# Substitutions in a minibinder against PARK2 co-regulated

The target is the protein PARK2 co-regulated.

Target sequence: MVEIEKLDYHHYLPLFFDGLCDTTHPYDFFARQGIHDMLEHGGMKILPVIPQLIIPIKNALNTRNKQIICTTLKVLQHLVVSADMVGEALVPYYRQILPVLNIFKNVNVNTGDGIDYSQQKRENIGDLIQETLEIFELYGGEDAFINIKYMIPTYESCIYN

Starting binder: MKKKKMSRREIYRMKRFVIFLRDAVKIYLNNDDALAKALRNDPQFAGLSPEELKEEAKRFKESLKEFIKALEERLKELEEEEKELSQ

Modelled complex:
């Protein structure tokens, strides 16, 4: 029996986040499941760990691997809504994790190539980036938008579309 | 030598992680309902029909037996590295 709620979040949550870069079957599955389960059950244990998650997140996004980036963005959306104050706690770290997203934010919007059914950017990475930034703004407090805008100049506020 | 310079603390953390994974794998090997739920919710498997998920679950369980062996080998290697640092 795996007792995820009894794990030391300061040791294990960062270890699972380190696994975001790993595509080796079936380890990649267990990394995603471990993150999902810890975020679902962590409650107040999550907020204090946020500083330790930044380097794993930065490393995953900087792989420039679209599948890893998409998975990481989905994890970030879950992280922000997983507990109170987590979104606000991420704001000071935007400068470490957001800049690489500029490379990918406008790719699908720029091409408009809807005839290619086998698109390599499967989940429409530009839309996922926009969705993730909107969640960051909604949960990041009053300073979130300006700090997102500094890092991603093309971002438009979800409040003032 | 940047490939293996783990500290004692890093080795300890990795050992606990490998043990946790091994124990998690054992749970899925003994609980088909838990495995089926996890596969249905995984993005990699989201497009599969119920029949395809059933077949994938069988293959996934077979891979877990090999994964446990790999995890036990990693644990053994980590224990040897730990002993070398204690020398």
């Amino acid at each position: 029996m795996v007792e995820i709620e009894k794990l030391d979040y300061h040791h294990y949550l960062p270890l699972f986040f380190d696994g975001l870069c790993d595509t080796t079957h079936p380890y990649d599955f267990f990394a995603r499941q471990g993150i999902h389960d810890m975020l679902e059950h962590g409650g107040m244990k999550i907020l204090p760990v946020i500083p330790q998650l930044i380097i794993p997140i930065k490393n995953a996004l900087n792989t420039r691997n679209k599948q890893i980036i998409c998975t990481t963005l989905k994890v970030l959306q879950h992280l922000v809504v997983s507990a109170d104050m987590v979104g606000e706690a991420l704001v000071p770290y935007y400068r470490q994790i957001l800049p690489v997203l500029n490379i990918f934010k406008n790719v699908n919007v720029n091409t408009g190539d809807g005839i290619d059914y086998s698109q390599q950017k499967r989940e429409n990475i530009g839309d996922l980036i926009q969705e993730t930034l909107e969640i960051f703004e909604l949960y990041g407090g009053e300073d979130a938008f300006i700090n997102i805008k500094y890092m991603i100049p093309t971002y438009e506020s979800c409040i003032y579309n | 030598m940047k490939k293996k310079k783990m500290s004692r603390r890093e080795i300890y953390r990795m050992k606990r992680f490998v043990i946790f994974l091994r124990d998690a794998v054992k749970i899925y090997l003994n609980n088909d309902d838990a495995l089926a739920k996890a596969l249905r919710n995984d993005p990699q498997f989201a497009g599969l029909s119920p029949e395809e998920l059933k077949e994938e679950a069988k293959r996934f369980k077979e891979s877990l037996k090999e994964f446990i062996k790999a995890l036990e080998e990693r644990l053994k290697e980590l224990e040897e590295e730990e002993k070398e640092l204690s020398q």

Nothing here is measured experimentally; all structures and binding effects are computational predictions.

## F20L

The F20L mutant has lower predicted affinity than its parent, the starting design. The binder's F20, on helix 1, packs against target V2, I4, L7 and F16. Leucine may fill that hydrophobic patch less well in this background, but the mutant has no reliable pose to check.

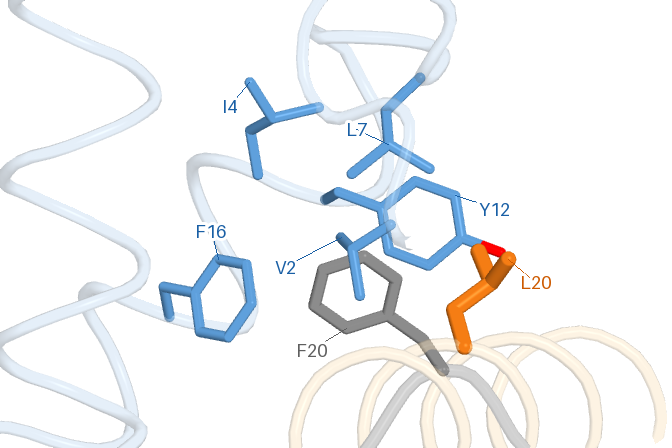
Binder F20L overlaid on the parent's pose near target V2, I4, L7, Y12 and F16, with the old side chain gray, the new one orange and target residues blue. Each close-up shows one of several predicted models, with close polar atoms joined by dashes; the discussion ignores those that don't recur across predictions.

## F17A

Following F17A, the complex shows impaired predicted binding. In the parent, this helix 1 phenylalanine sits against target L15, F16 and Y27. The mutant's placement is uncertain, but a methyl group can hardly cover the surface that a ring does.

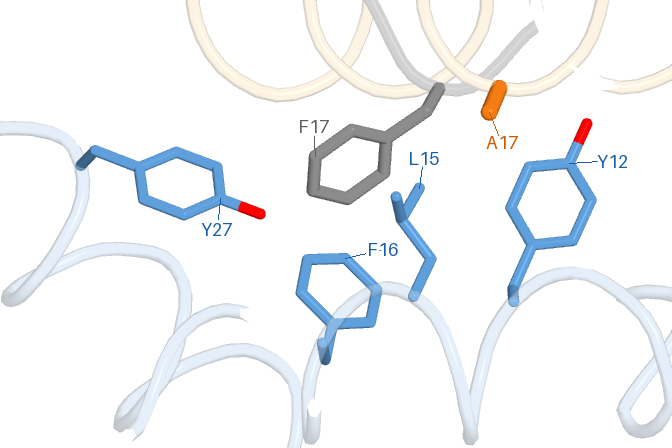
Binder F17A beside target Y12, L15, F16 and Y27.

## L39E

Under L39E, computed affinity goes down and the binding mode is unclear. Binder L39, on helix 2, only grazes target F29, so lost contact explains little. Putting a charge near that ring, or disturbing the binder's own packing, could be the cost.

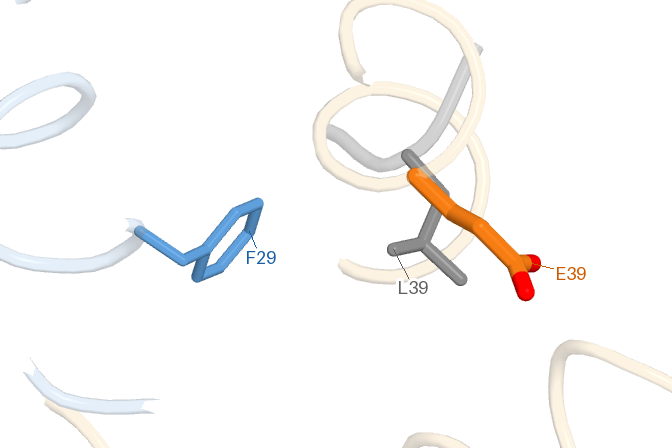
Binder L39E laid onto the parent's pose beside target F29.

## F17I

With F17I, predicted binding comes out weaker than for the parent, again without a trustworthy pose. Isoleucine is hydrophobic, but shorter and branched near the backbone. Together with the alanine result, this suggests that target L15, F16 and Y27 need the reach or flat face of a ring.

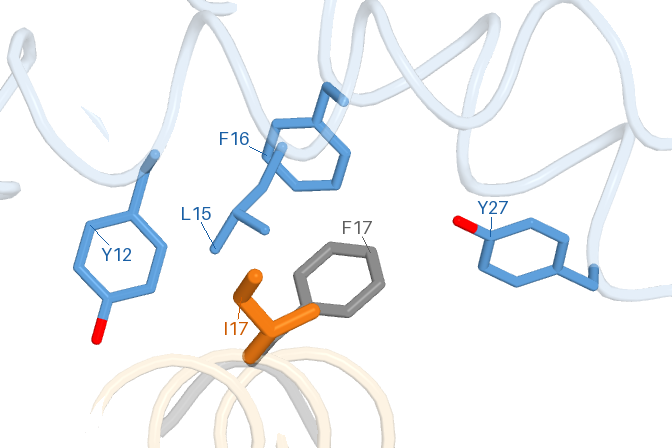
Binder F17I superimposed on the parent's pose near target Y12, L15, F16 and Y27.

## F20M/A24Y/A38H/S63H

After F20M/A24Y/A38H/S63H, the binder is predicted to hold the target more loosely than the parent does. F20 gives up its ring, while larger residues replace A24 against target F30, A38 against target F29, and S63, which hydrogen-bonds to target H25. Crowding is plausible, but the geometry is unresolved and no single substitution can be blamed.

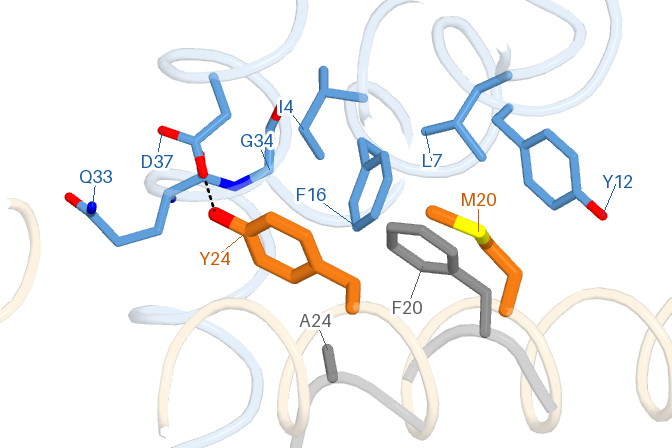
Binder A24Y and F20M with target I4, L7, Y12, F16, Q33, G34 and D37.

## L21F

For L21F, the computed call is worse. The binder's L21, on helix 1, already fits against target Y27 and F30. Another ring may be too bulky there, although the mutant cannot be placed with confidence.

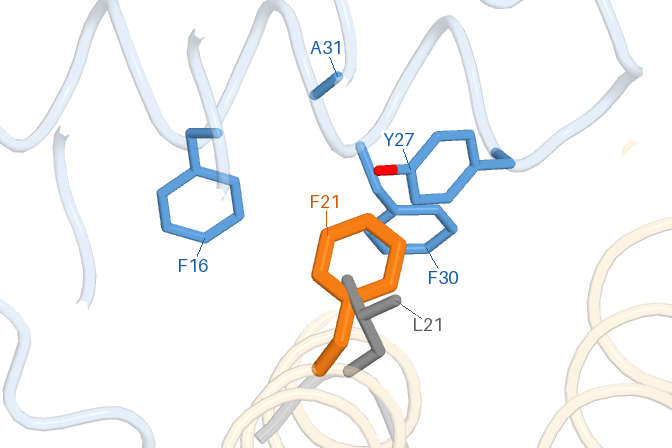
Binder L21F overlaid on the parent's pose near target F16, Y27, F30 and A31.

## V25L

Mutant V25L has decreased predicted affinity relative to the parent and no dependable pose. Binder V25 shares target F30 with its helix 1 neighbors L21, A24 and Y28. That close packing probably leaves little room for a longer side chain.

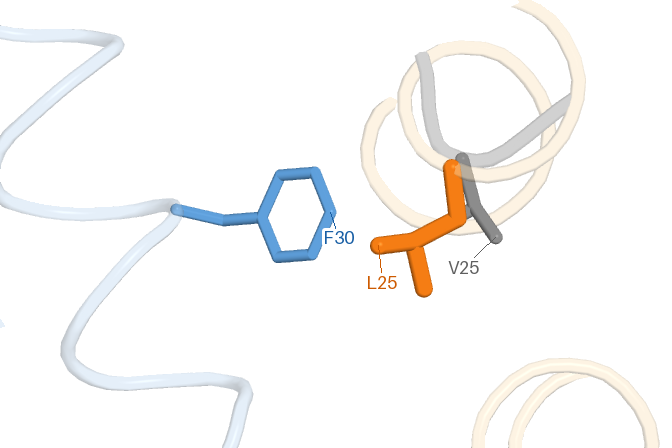
Binder V25L laid onto the parent's pose beside target F30.

## A38V

Following A38V, modelled binding is impaired. The parent's A38, on helix 2, touches target F29. Valine adds bulk and suits helices less well than alanine; either could matter, and the uncertain pose cannot separate them.

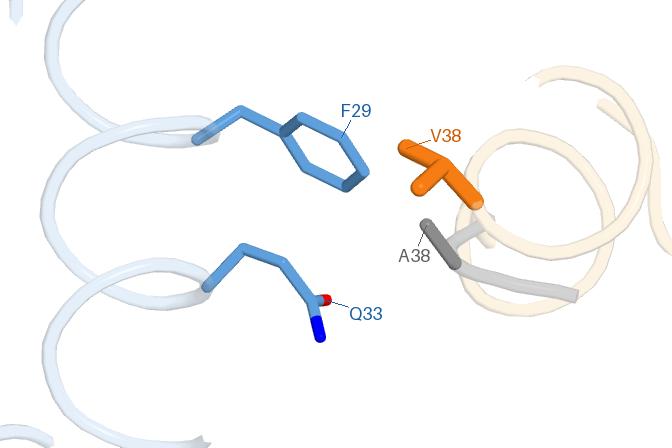
Binder A38V near target F29 and Q33.

## F67W

Under F67W, predicted affinity drops. Binder F67, on helix 3, nestles against target P26, Y27 and F30. No convincing pose emerges for tryptophan, whose larger ring system may not fit. The starting design remains the parent.

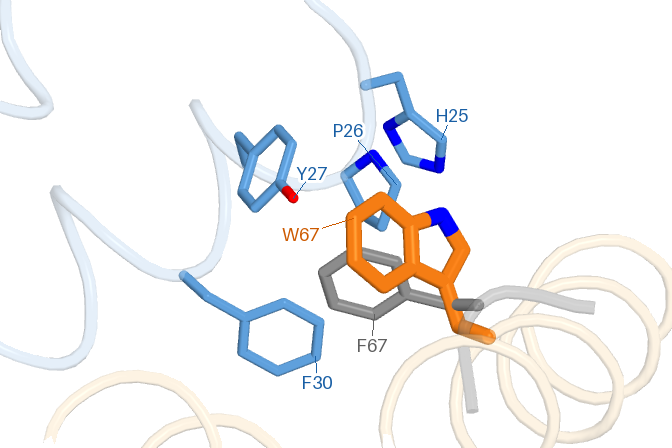
Binder F67W with target H25, P26, Y27 and F30.

## R16G

With R16G, predicted binding comes out stronger than for the parent. Both arginine and glycine barely reach target Y12, so direct contact does not explain the gain.

The changes lie elsewhere. Binder R13 gains a salt bridge to target D8, and binder Y28 now packs on target F29. Binder F17 gains a backbone-mediated hydrogen bond with target Y12 while losing contact with target Y27. Removing the long side chain may let helix 1 settle differently. R16G is carried forward.

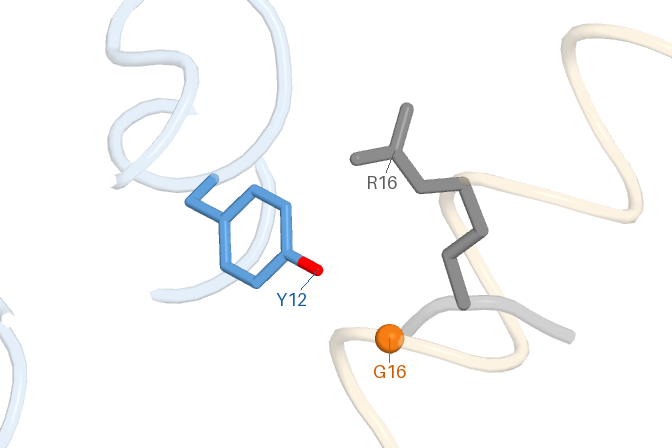
Binder R16G beside target Y12.

## R13F/L39F/F60M/F67W

After R13F/L39F/F60M/F67W, the binder is expected to hold on far more loosely than the parent does. Phenylalanine cannot keep R13's salt bridge to target D8. The other substitutions alter the packing around target H25, P26, Y27, F29 and F30. F67W was already unfavorable alone, but with no reliable pose the loss cannot be apportioned.

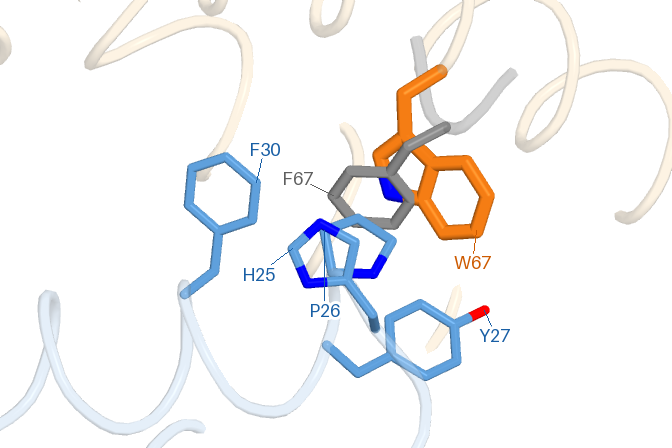
F67W, one of this mutant's substitutions, near target H25, P26, Y27 and F30.

## F60Y

For F60Y, the predicted call is far worse. Binder F60, on helix 3, packs against target H25, P26 and F29. Tyrosine adds only a hydroxyl, which may clash or be buried without a partner, though the mutant's pose is too uncertain to tell.

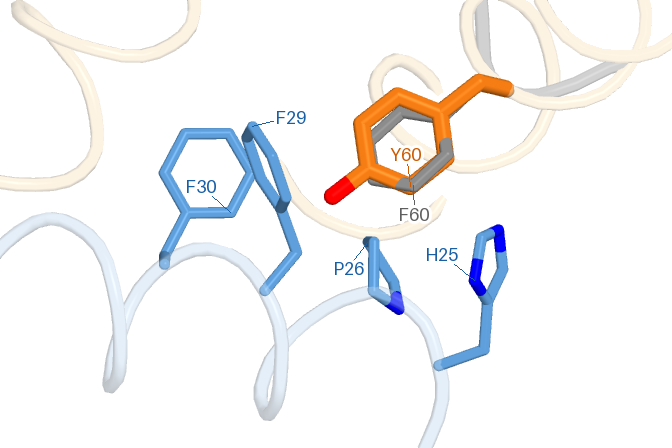
Binder F60Y overlaid on the parent's pose near target H25, P26, F29 and F30.

## P43Y

Mutant P43Y shows a large increase in predicted affinity. The proline, in a binder loop, touches only target K74. Tyrosine spreads across target R32, I35, H36, K74, V75 and H78, with a hydrogen bond to H78 and a backbone-mediated one with K74. A ring with a polar tip seems well suited to this partly greasy, partly polar surface.

Binder Q44 also gains a hydrogen bond to target Q67, and binder R13 trades its salt bridge with target D8 for a hydrogen bond to H11. Binder A38 loses contact with target F29. This mutant becomes the parent.

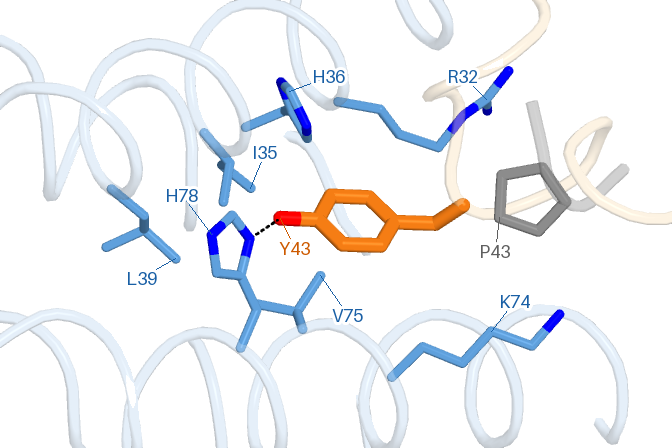
Binder P43Y among target R32, I35, H36, L39, K74, V75 and H78.

## Y43S

Following Y43S, the complex shows impaired predicted binding. Serine only brushes target R32, T71 and K74, losing the tyrosine's broad packing and hydrogen bonds. Binder R13 returns to its salt bridge with target D8, which does not make up the difference. The tyrosine's benefit therefore seems to come from more than removing proline, and Y43 stays.

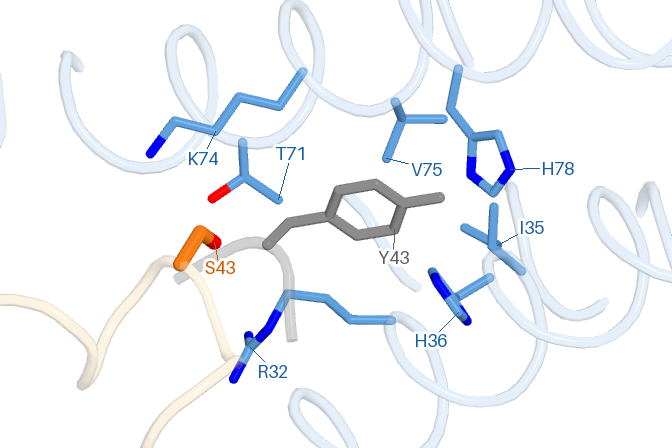
Binder Y43S with target R32, I35, H36, T71, K74, V75 and H78.

## A24Q/D42I/G47A/F60L

Under A24Q/D42I/G47A/F60L, computed affinity falls sharply and the binder has no clear placement. Glutamine puts a polar group near target F30, and isoleucine cannot keep D42's salt bridge to target R32. Alanine may strain the loop where G47 makes a backbone hydrogen bond with target R122, while leucine removes the ring against target H25, P26 and F29. Any of these could contribute.

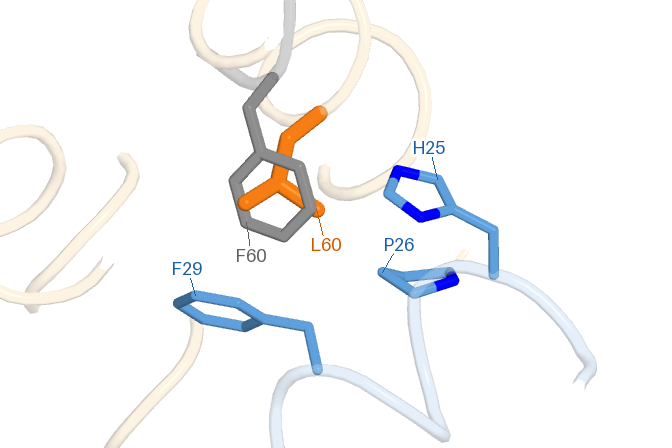
F60L, one of this mutant's substitutions, beside target H25, P26 and F29.

## R13W/F20L/Y43E/Q44F

With R13W/F20L/Y43E/Q44F, predicted binding comes out stronger than for the parent. On helix 1, W13 keeps the hydrogen bond to target H11 and extends the packing to target D8 and Y12. Binder L20 trades contact with target I4 and F16 for V2 and Y12, keeping L7.

In the loop, E43 gives up most of the tyrosine's packing. It still touches target R32, hydrogen-bonds to T71 and forms a salt bridge with K74, though it lies near the like-charged E123. Binder F44 retains packing on target R32 and Q67 but loses the glutamine's hydrogen bonds.

The whole set is carried forward, and no member can take the credit. F20L was unfavorable alone in the starting design, so it may depend on context or be a cost the others outweigh.

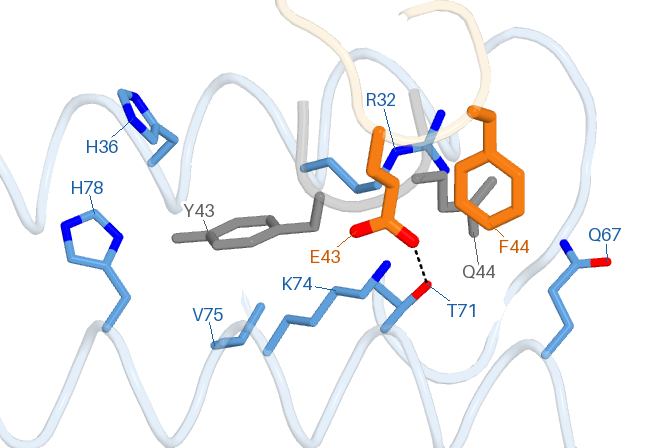
Binder Y43E and Q44F near target R32, H36, Q67, T71, K74, V75 and H78.

## D42E

After D42E, the binder is predicted to hold on far more loosely than the parent does. D42, in the binder's loop, packs on target F29 and forms a salt bridge with R32. Glutamate keeps the charge, so its extra length probably spoils the geometry, although there is no reliable pose to confirm this. The parent keeps D42.

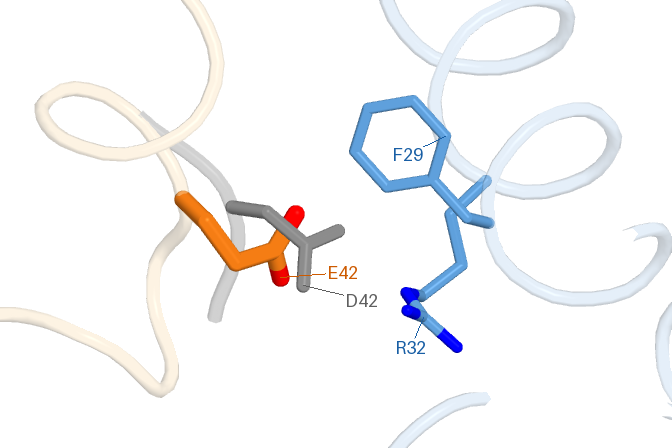
Binder D42E laid onto the parent's pose beside target F29 and R32.

## What this target wants from a binder

The best design carries R13W/R16G/F20L/P43E/Q44F relative to the start. It is predicted to bind far better, with a confidently modelled interface.

Final binder: MKKKKMSRREIYWMKGFVILLRDAVKIYLNNDDALAKALRNDEFFAGLSPEELKEEAKRFKESLKEFIKALEERLKELEEEEKELSQ

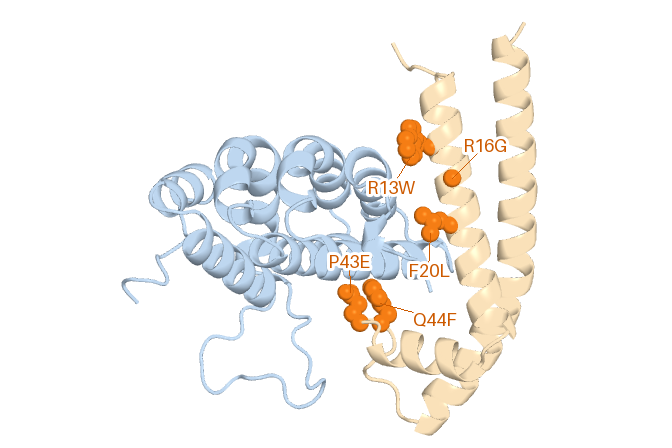
The final complex, with the target pale blue, the binder pale orange and side chains that differ from the start as orange spheres.

The predictions favor a closely fitted hydrophobic core. That means phenylalanine at binder 17 against target Y12, L15, F16 and Y27, and at binder 60 and 67 around target H25, P26, Y27, F29 and F30. Binder L21, A24, V25, Y28 and L64 complete the packing on target F30, and S63 hydrogen-bonds to target H25. They disfavor shrinking binder 17, enlarging 21, 25, 38 or 67, adding a hydroxyl at 60, and putting glutamate at 39.

The predicted gains come from the edges. In the loop, the models favor aspartate over glutamate at binder 42 to meet target R32. Position 43 does well with a side chain long enough to engage the surface around target K74: tyrosine, or glutamate within the final combination, while serine falls short. On helix 1, glycine is favored over arginine at 16. W13, L20 and F44 are supported only together with E43, so they are best treated as a set.